Design review: a nanobody against a bacterial DUF4440 domain-containing protein

The target is a DUF4440 domain-containing protein from Bacteria, and the chain modeled here may be one domain of it. The binder is a nanobody (VHH), numbered sequentially along the chain shown. Every structure and every verdict below is computed from modeled complexes of the two proteins; nothing has been measured.

Target sequence: MANAAELHRQMLDAVLDRDFDKLRDLCHADYVYAGGDGVEQKGADAGVAVAETYSTAFPDLSFEIRSQYEFDGDVSVLELTARGTHEAELEGIPPTGRRVEVVVCNIIEIQDGKIYREREYFDGLSLMQQLGVIEG

The site is largely nonpolar. It combines a loop containing L90, E91, G92 and I93, a helical stretch with G124, L127 and M128, and a loop near the end of the chain with G132 and V133.

Starting nanobody: QVQLVESGGGLVQAGGSLRLSCGASGTTSGIVAMGWYRQASGKQRELVASIYTFAGAIYADSVKGRFTISRDNAKNTVYLQMNSLKPEDTAVYYCKAERFEDDDTEDYWGQGTQVTVSS

The two are predicted to dock like this:
């Protein structure tokens, strides 16, 4: 049985590959995603929608893993640097052509060998400044 | 051009609640923030609450815990739920939108809606 660290790495790879069928397969039937606003979104399609939005907005998206922590095989925490060039609409922001570099904390919890819960945090002000929407 | 239309103002007794609504129309692509400001008679316009793409919501200290801002992204609409209203909340409430395009941000304002809280 794959532990949380392995499943977390598979999730990142699926995002970069735009393999949304794989993403859905990794998700528990009761999967929940929450971003920085803390609003929970139920269902694997919510997670896929987030992945599709960012991989479309940043076609050259890449992840550099800074740290990974695993607890009892059931929880993985990834600290990573996400990089990309803003080439399509992102949350109402028209493409800017600017390159971004954002440190992200992503947390997954596993149940029954599937990703049951995902939470993701990053500095939204820094992202807005790098995109040129807010002066830094 | 962005046009903002507020609704939901009115007269309410102290301790009561109101929900303000503001819809954006026109060239709404690029709206990165929406929020509420208020202006009491004889005072400067002040921030009440604002909600930003990626950066969440901010509130004036005087309304924290009583007011909640929320946004319906699909409808370009922002709401202000105002609970536990006090006479000092009496003001004209203005909707604001900040629109980003071509490395610049422009502010747009609604016409305002009166909120009157009687004691």
């Amino acid at each position: 049985m794959a532990n949380a660290a392995e499943l977390h790495r598979q999730m990142l790879d699926a995002v970069l590959d735009r393999d949304f069928d794989k993403l859905r397969d990794l998700c528990h039937a009761d999967y929940v995603y929450a971003g920085g606003d803390g609003v929970e979104q139920k269902g694997a399609d919510a997670g896929v929608a987030v992945a599709e939005t960012y991989s479309t907005a940043f076609p050259d998206l890449s992840f550099e893993i800074r740290s990974q922590y695993e607890f009892d095989g059931d929880v993985s925490v990834l600290e990573l640097t996400a990089r990309g060039t803003h080439e399509a609409e992102l949350e109402g922001i028209p493409p800017t052509g600017r390159r971004v570099e954002v440190v992200v904390c992503n947390i997954i919890e596993i149940q029954d060998g599937k990703i049951y819960r995902e939470r993701e945090y990053f500095d939204g002000l820094s992202l807005m400044q790098q995109l040129g929407v807010i002066e830094g | 051009q962005v046009q903002l239309v507020e609704s939901g103002g009115g007269l309410v007794q102290a301790g009561g609640s109101l929900r303000l609504s503001c819809g954006a129309s026109g060239t709404t692509s690029g709206i990165v923030a929406m929020g509420w400001y208020r202006q009491a008679s004889g005072k400067q316009r002040e921030l009440v609450a604002s909600i930003y793409t990626f950066a969440g919501a901010i509130y004036a200290d005087s309304v924290k815990g009583r007011f909640t801002i929320s946004r319906d992204n699909a409808k370009n609409t922002v709401y202000l739920q105002m609970n536990s209203l006090k006479p000092e909340d009496t003001a004209v409430y203005y909707c604001k939108a900040e629109r980003f395009e071509d490395d610049d941000t422009e502010d747009y304002w609604g016409q305002g809606t009166q909120v009157t809280v009687s004691s």

In the starting model, CDR2 supplies the broadest contact: F54 lies against target L90, E91, I93, F122, G124, L127 and M128, with T53 beside it on M128. In CDR1, the backbone of G30 hydrogen-bonds to the backbone of target G92, and V32 meets I93, M128 and V133. In CDR3, F100 rests on G132 and V133, while the side chain of T105 hydrogen-bonds to the backbone of V133. This design is the current lead as the review begins.

1. The first mutant combines S29T and G30D in CDR1, F54S in CDR2 and F100I in CDR3. It is strongly disfavored by the calculation, and the current lead stays. S29 had only a light touch on target G92, but G30, F54 and F100 all held firmer contacts, and the model finds no dependable placement for the mutant. Small, polar S54 is probably a poor stand-in for a phenylalanine on nonpolar residues, though four substitutions arrive together and none can be blamed alone.

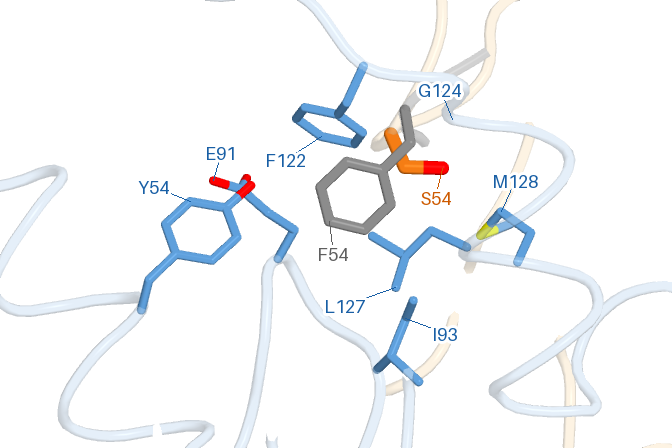
F54S, with the old side chain in gray, the new one in orange and the target's residues, including L90's neighbors E91 and I93 and helical L127 and M128, in blue. Here and below, any dashes link polar atoms that lie close in one sampled model; the text follows the consensus of the predictions, so the two can differ.

2. The next mutant carries one CDR1 substitution, I31H. The calculation disfavors it, so I31 remains. In the current lead I31 makes only slight contact with target G92, and with H31 the modeled pose is no longer reliable. Histidine is more polar than isoleucine, which may matter here, but so light a contact does not really explain the loss.

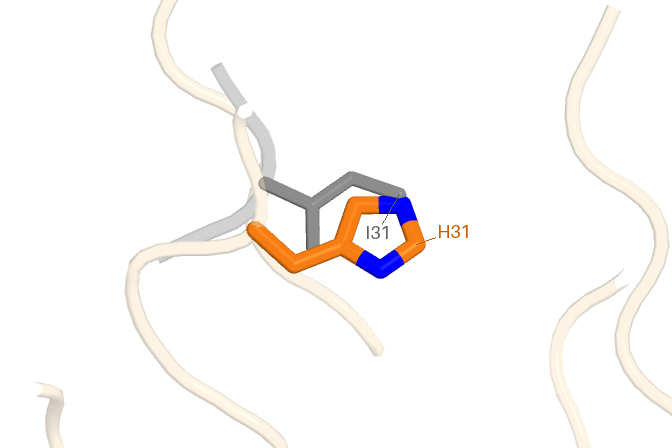
I31H in CDR1, with no target residue close enough to be drawn.

3. F100N changes a single CDR3 residue. The verdict is strongly disfavored, and F100 is kept. The phenylalanine had been lying on target G132 and V133; with N100, the complex is not placed with any confidence. Asparagine is polar and has no aromatic ring, so the likely cost is the ring's broad nonpolar surface.

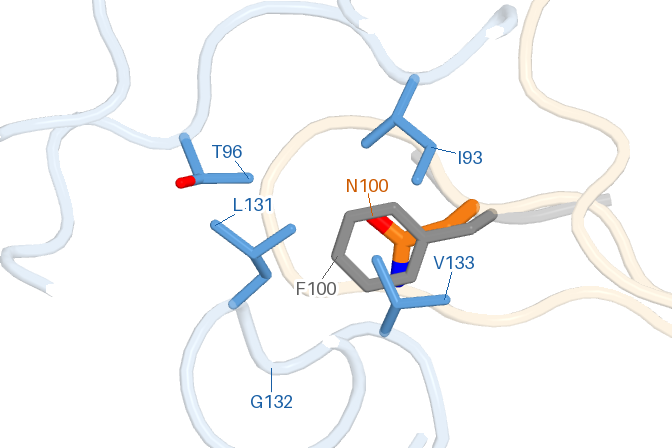
F100N in CDR3, near target I93, T96, L131, G132 and V133.

4. A57P replaces a small CDR2 residue with a rigid one. The calculation is neutral, and the current lead is retained. Neither A57 nor P57 has a lasting contact with the target. Nearby, T53 loses its contact with target M128, apparently at little predicted cost.

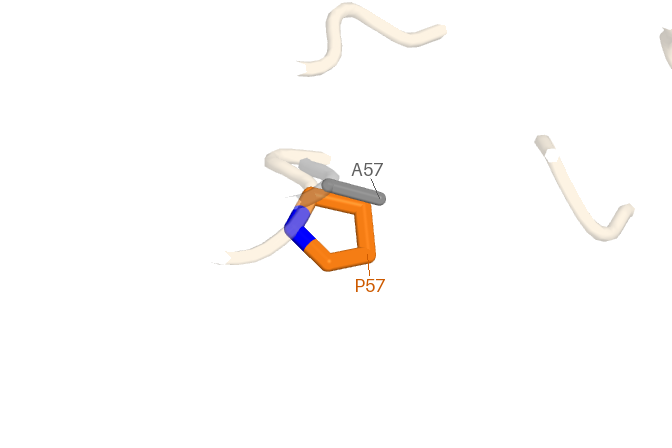
A57P in CDR2, with no target residue close enough to be drawn.

5. I58F, also in CDR2, exchanges one nonpolar side chain for a larger aromatic one. This mutant is favored by the calculation and becomes the current lead. Yet neither I58 nor F58 makes a steady contact with the target, and T53 loses its hold on M128. The contacts therefore do not account for the predicted gain.

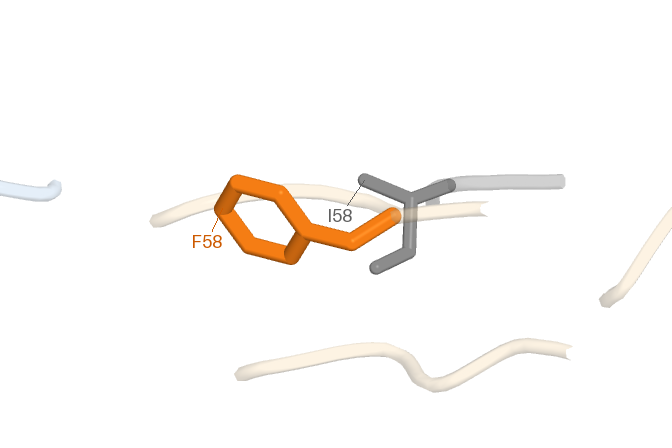
I58F in CDR2, with no target residue close enough to be drawn.

6. Three substitutions come together here: G30M and I31L in CDR1, and D103N in CDR3. The calculation strongly disfavors the mutant, which is set aside. Before the change, G30 made its backbone hydrogen bond to target G92, D103 formed a salt bridge with target R98, and I31 had no steady contact. Afterward the pose is unreliable. Asparagine lacks the charge needed for that salt bridge, but the trial cannot separate this loss from the changes in CDR1.

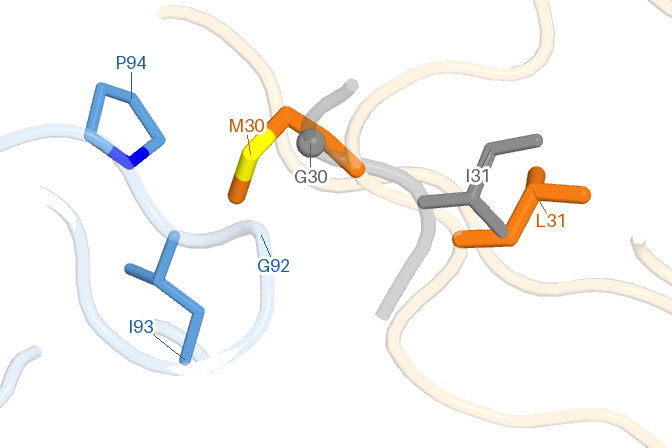
G30M and I31L in CDR1, near target G92, I93 and P94.

7. This mutant joins G30S in CDR1, Y52R and F54M in CDR2, and F100H in CDR3. Strongly disfavored by the calculation, it leaves the current lead unchanged. Y52 had been resting on target I134, F54 on its wide nonpolar patch, and F100 on I93, P94, T96, G132 and V133. None of these contacts can be read with confidence in the mutant. Placing a charged arginine against I134 is a plausible problem, but it is only one of four changes.

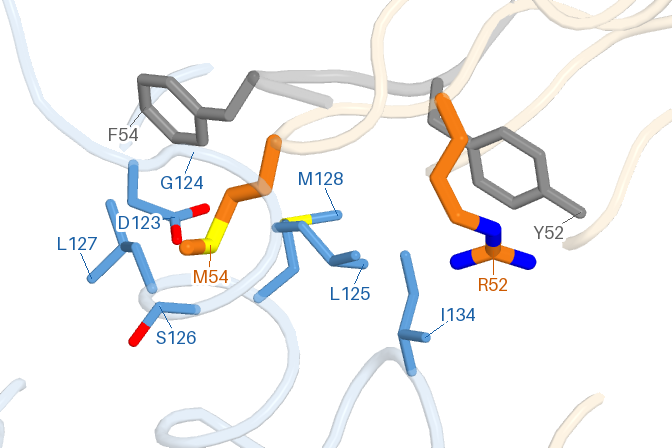
Y52R and F54M in CDR2, near target L125, L127, M128 and I134.

8. F100I tests a branched aliphatic side chain in CDR3 by itself. It too is strongly disfavored, and F100 stays. The phenylalanine had reached target I93, P94, T96, G132 and V133, whereas I100 leaves the model without a trustworthy pose. Isoleucine is nonpolar but not aromatic, which suggests that greasiness alone is not enough at this position.

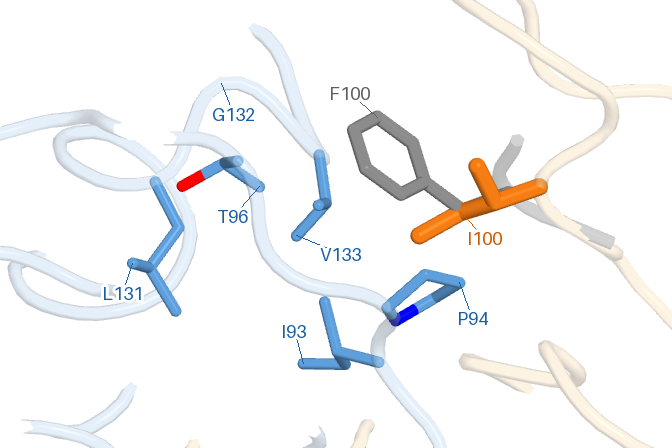
F100I in CDR3, near target I93, P94, T96, G132 and V133.

9. Y52L in CDR2 is combined with F100L and T105D in CDR3. The calculation strongly disfavors this mutant, and the current lead holds. Y52 had touched target I134, F100 had covered the patch from I93 to V133, and T105 had made a slight contact with V133. The replacements yield no dependable pose. Two aromatic rings are lost and a negative charge is added, any of which could contribute.

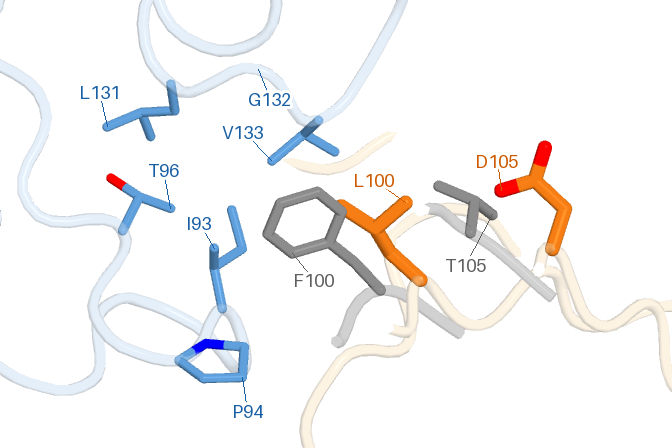
F100L and T105D in CDR3, near target I93, P94, T96, G132 and V133.

10. S29L puts a larger, nonpolar side chain in CDR1. The mutant is favored by the calculation and becomes the current lead. S29 had only brushed target G92; L29 settles against both E89 and G92. The extra nonpolar surface is a reasonable explanation for the predicted gain.

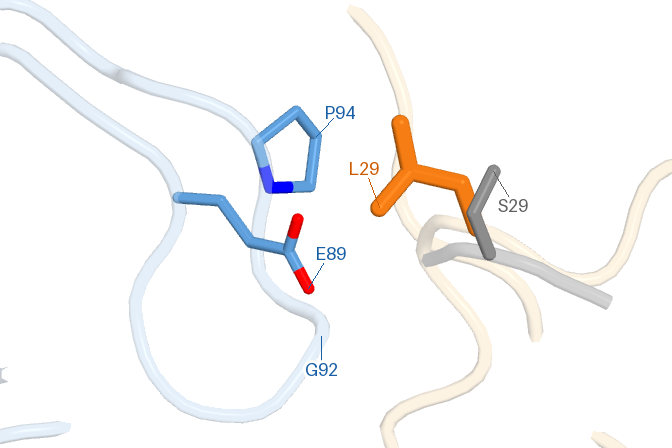
S29L in CDR1, near target E89, G92 and P94.

11. F100Y keeps the aromatic ring in CDR3 and adds a hydroxyl. It is disfavored by the calculation, so F100 remains in the current lead. Both side chains lie against target P94, T96, G132 and V133, and V32 even gains a contact with I93. Nothing in the contacts explains the poorer verdict.

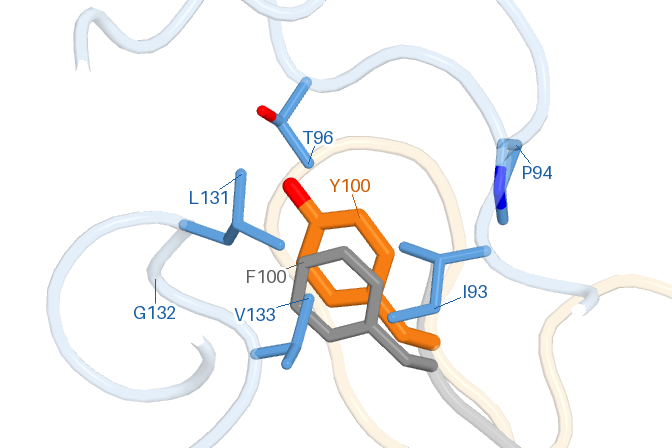
F100Y in CDR3, near target P94, T96, G132 and V133.

12. F54L in CDR2 is paired with F100Y and D104E in CDR3. This combination is favored by the calculation, and all three substitutions enter the current lead. L54 gives up target Y54, F122 and G124 but keeps L90, E91, I93, L127 and M128. Y100 stays on P94, T96 and V133, while position 104 has no steady contact before or after. Elsewhere V32 gains I93, Y52 gains M128 and T53 gains E91. Smaller L54 may let its neighbors approach, but the trial does not isolate that effect.

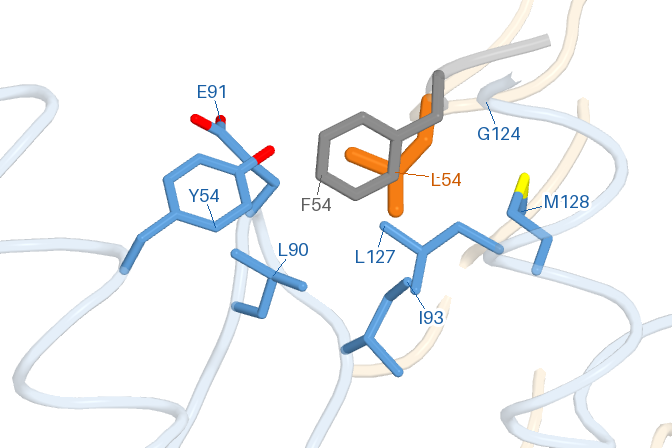
F54L in CDR2, near target Y54, L90, I93, L127 and M128.

13. L29F swaps an aliphatic CDR1 side chain for an aromatic one. The calculation sees no meaningful difference, and L29 is retained. L29 sits on target G92, while F29 reaches E89, G92 and P94. The wider contact brings no clear predicted benefit by itself.

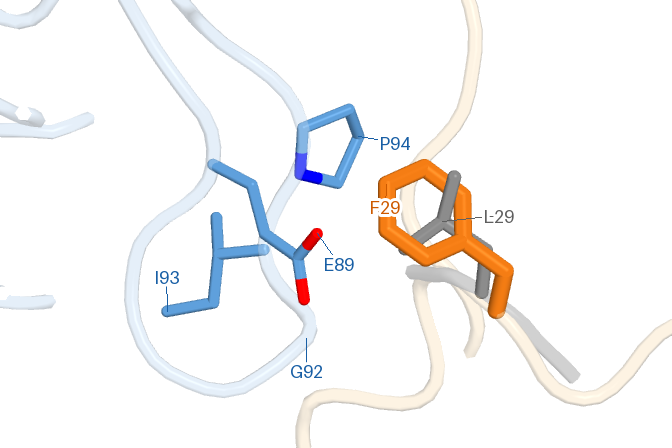
L29F as a single substitution in CDR1, near target E89, G92, I93 and P94.

14. L29F is combined with T53V and A57P in CDR2 and E106R in CDR3. The mutant is favored by the calculation, and the whole set is carried forward as the current lead. F29 again touches target E89, G92 and P94. V53 trades T53's contact with E91 for contacts with I93 and M128, while L54 lets go of I93. Positions 57 and 106 have no steady target contact in either version. Nonpolar V53 suits I93 and M128, but the predicted gain belongs to the set.

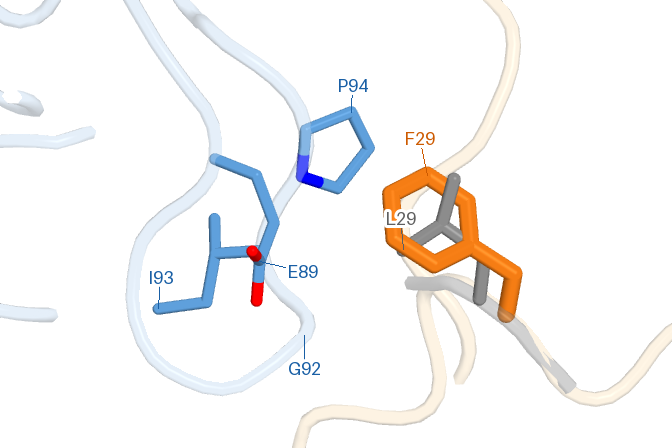
L29F within the four-substitution mutant, near target E89, G92, I93 and P94.

15. F29Y, V53P, Y100F and T105V alter all three CDRs at once. The mutant is disfavored by the calculation, and none of the four is kept. Y29 loses target G92 but holds E89 and P94; P53 exchanges I93 for E91 and keeps M128; F100 retains the contacts of Y100. V105 still touches V133, but valine's side chain cannot make the hydrogen bond that T105 gave to the V133 backbone. V32 also leaves M128, and L54 leaves G124 and L127. That lost hydrogen bond is one likely cost among several.

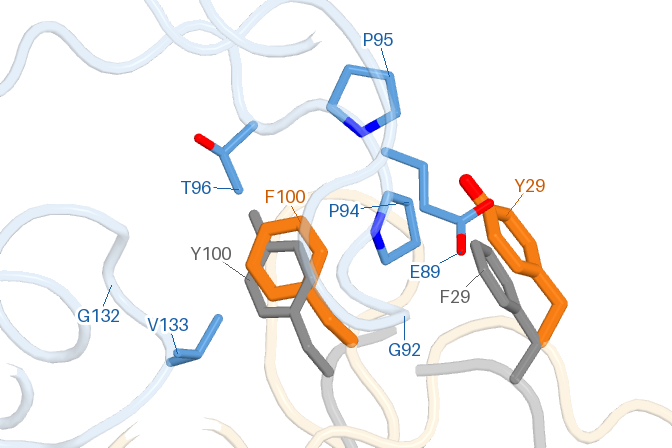
F29Y in CDR1 and Y100F in CDR3, near target E89, G92, P94, T96 and V133.

16. M34I in CDR1 is joined by D103G and R106Y in CDR3. The verdict is neutral, and the current lead is unchanged. None of the three positions holds a steady target contact before or after, which fits the small predicted effect.

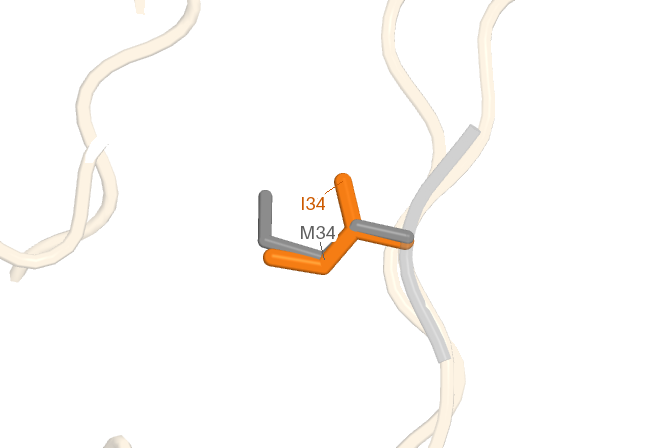
M34I in CDR1, with no target residue close enough to be drawn.

17. Y52W enlarges an aromatic side chain in CDR2. It is disfavored by the calculation, and Y52 stays. The tyrosine had rested on target L125, M128 and I134; W52 keeps M128 and I134 but loses L125. Tryptophan is bulkier and lacks tyrosine's hydroxyl, so the fit here may be particular to tyrosine.

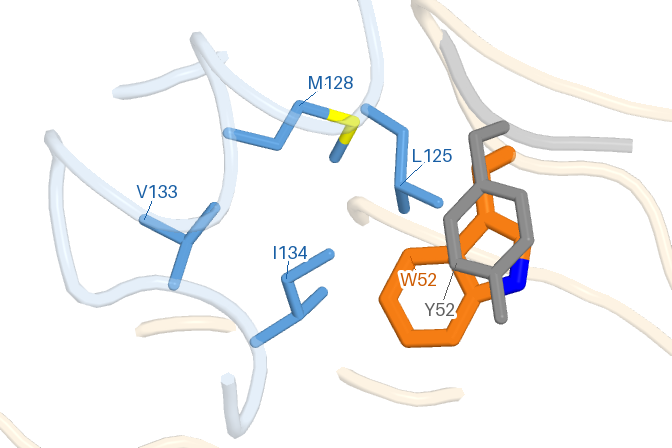
Y52W in CDR2, near target L125, M128, V133 and I134.

The best design overall is the mutant from paragraph 14, strongly favored by the calculation over the starting nanobody.

Final nanobody: QVQLVESGGGLVQAGGSLRLSCGASGTTFGIVAMGWYRQASGKQRELVASIYVLAGPFYADSVKGRFTISRDNAKNTVYLQMNSLKPEDTAVYYCKAERYEDDETRDYWGQGTQVTVSS

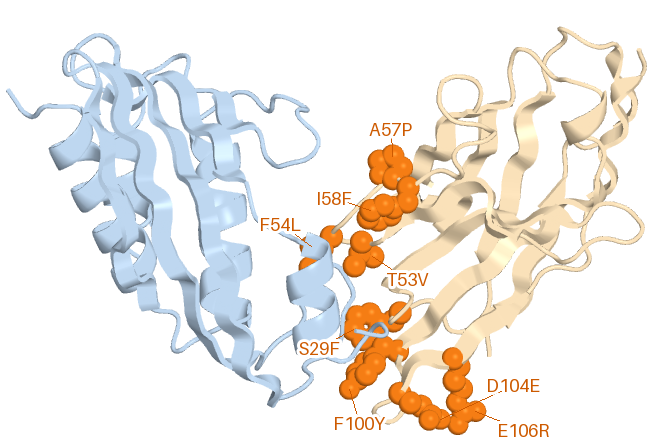
The whole final complex, with the target in pale blue, the binder in pale orange and the side chains that differ from the start as orange spheres.

For this target, the predictions favor a nonpolar surface with a few well-placed hydrogen bonds. Position 100 is the clearest case: it appears to need an aromatic ring on P94, T96 and V133. Asparagine and isoleucine each fail there alone, while the choice between phenylalanine and tyrosine depends on the surrounding sequence. Position 52 favors tyrosine against L125, M128 and I134; tryptophan is worse alone, and arginine and leucine appear only in failed combinations.

Position 29 favors a larger nonpolar side chain near E89 and G92. Leucine helps alone, and phenylalanine matches it. At 54, leucine belongs to a favored set and meets E91, G124, L127 and M128 in the final model; serine and methionine occur only in disfavored sets. Valine at 53 is promising beside I93 and M128, but untested alone.

Two hydrogen bonds merit caution. G30 offers its backbone to G92, and every set replacing that glycine fares badly, though none isolates it. T105 uses its side chain to reach the V133 backbone, and both sets that remove the threonine are disfavored. Isoleucine is also the safer choice at 31, where histidine alone is worse.

Away from direct contact, phenylalanine at 58 is favored for reasons the model does not show, and proline at 57 is tolerated. The D103 salt bridge to R98 seems dispensable in the final design, where D103 no longer makes it and D103G sits in a neutral set. The main things to avoid are polar or merely aliphatic replacements at 100, and changes to several contact residues at once, which hide the cause of any predicted loss.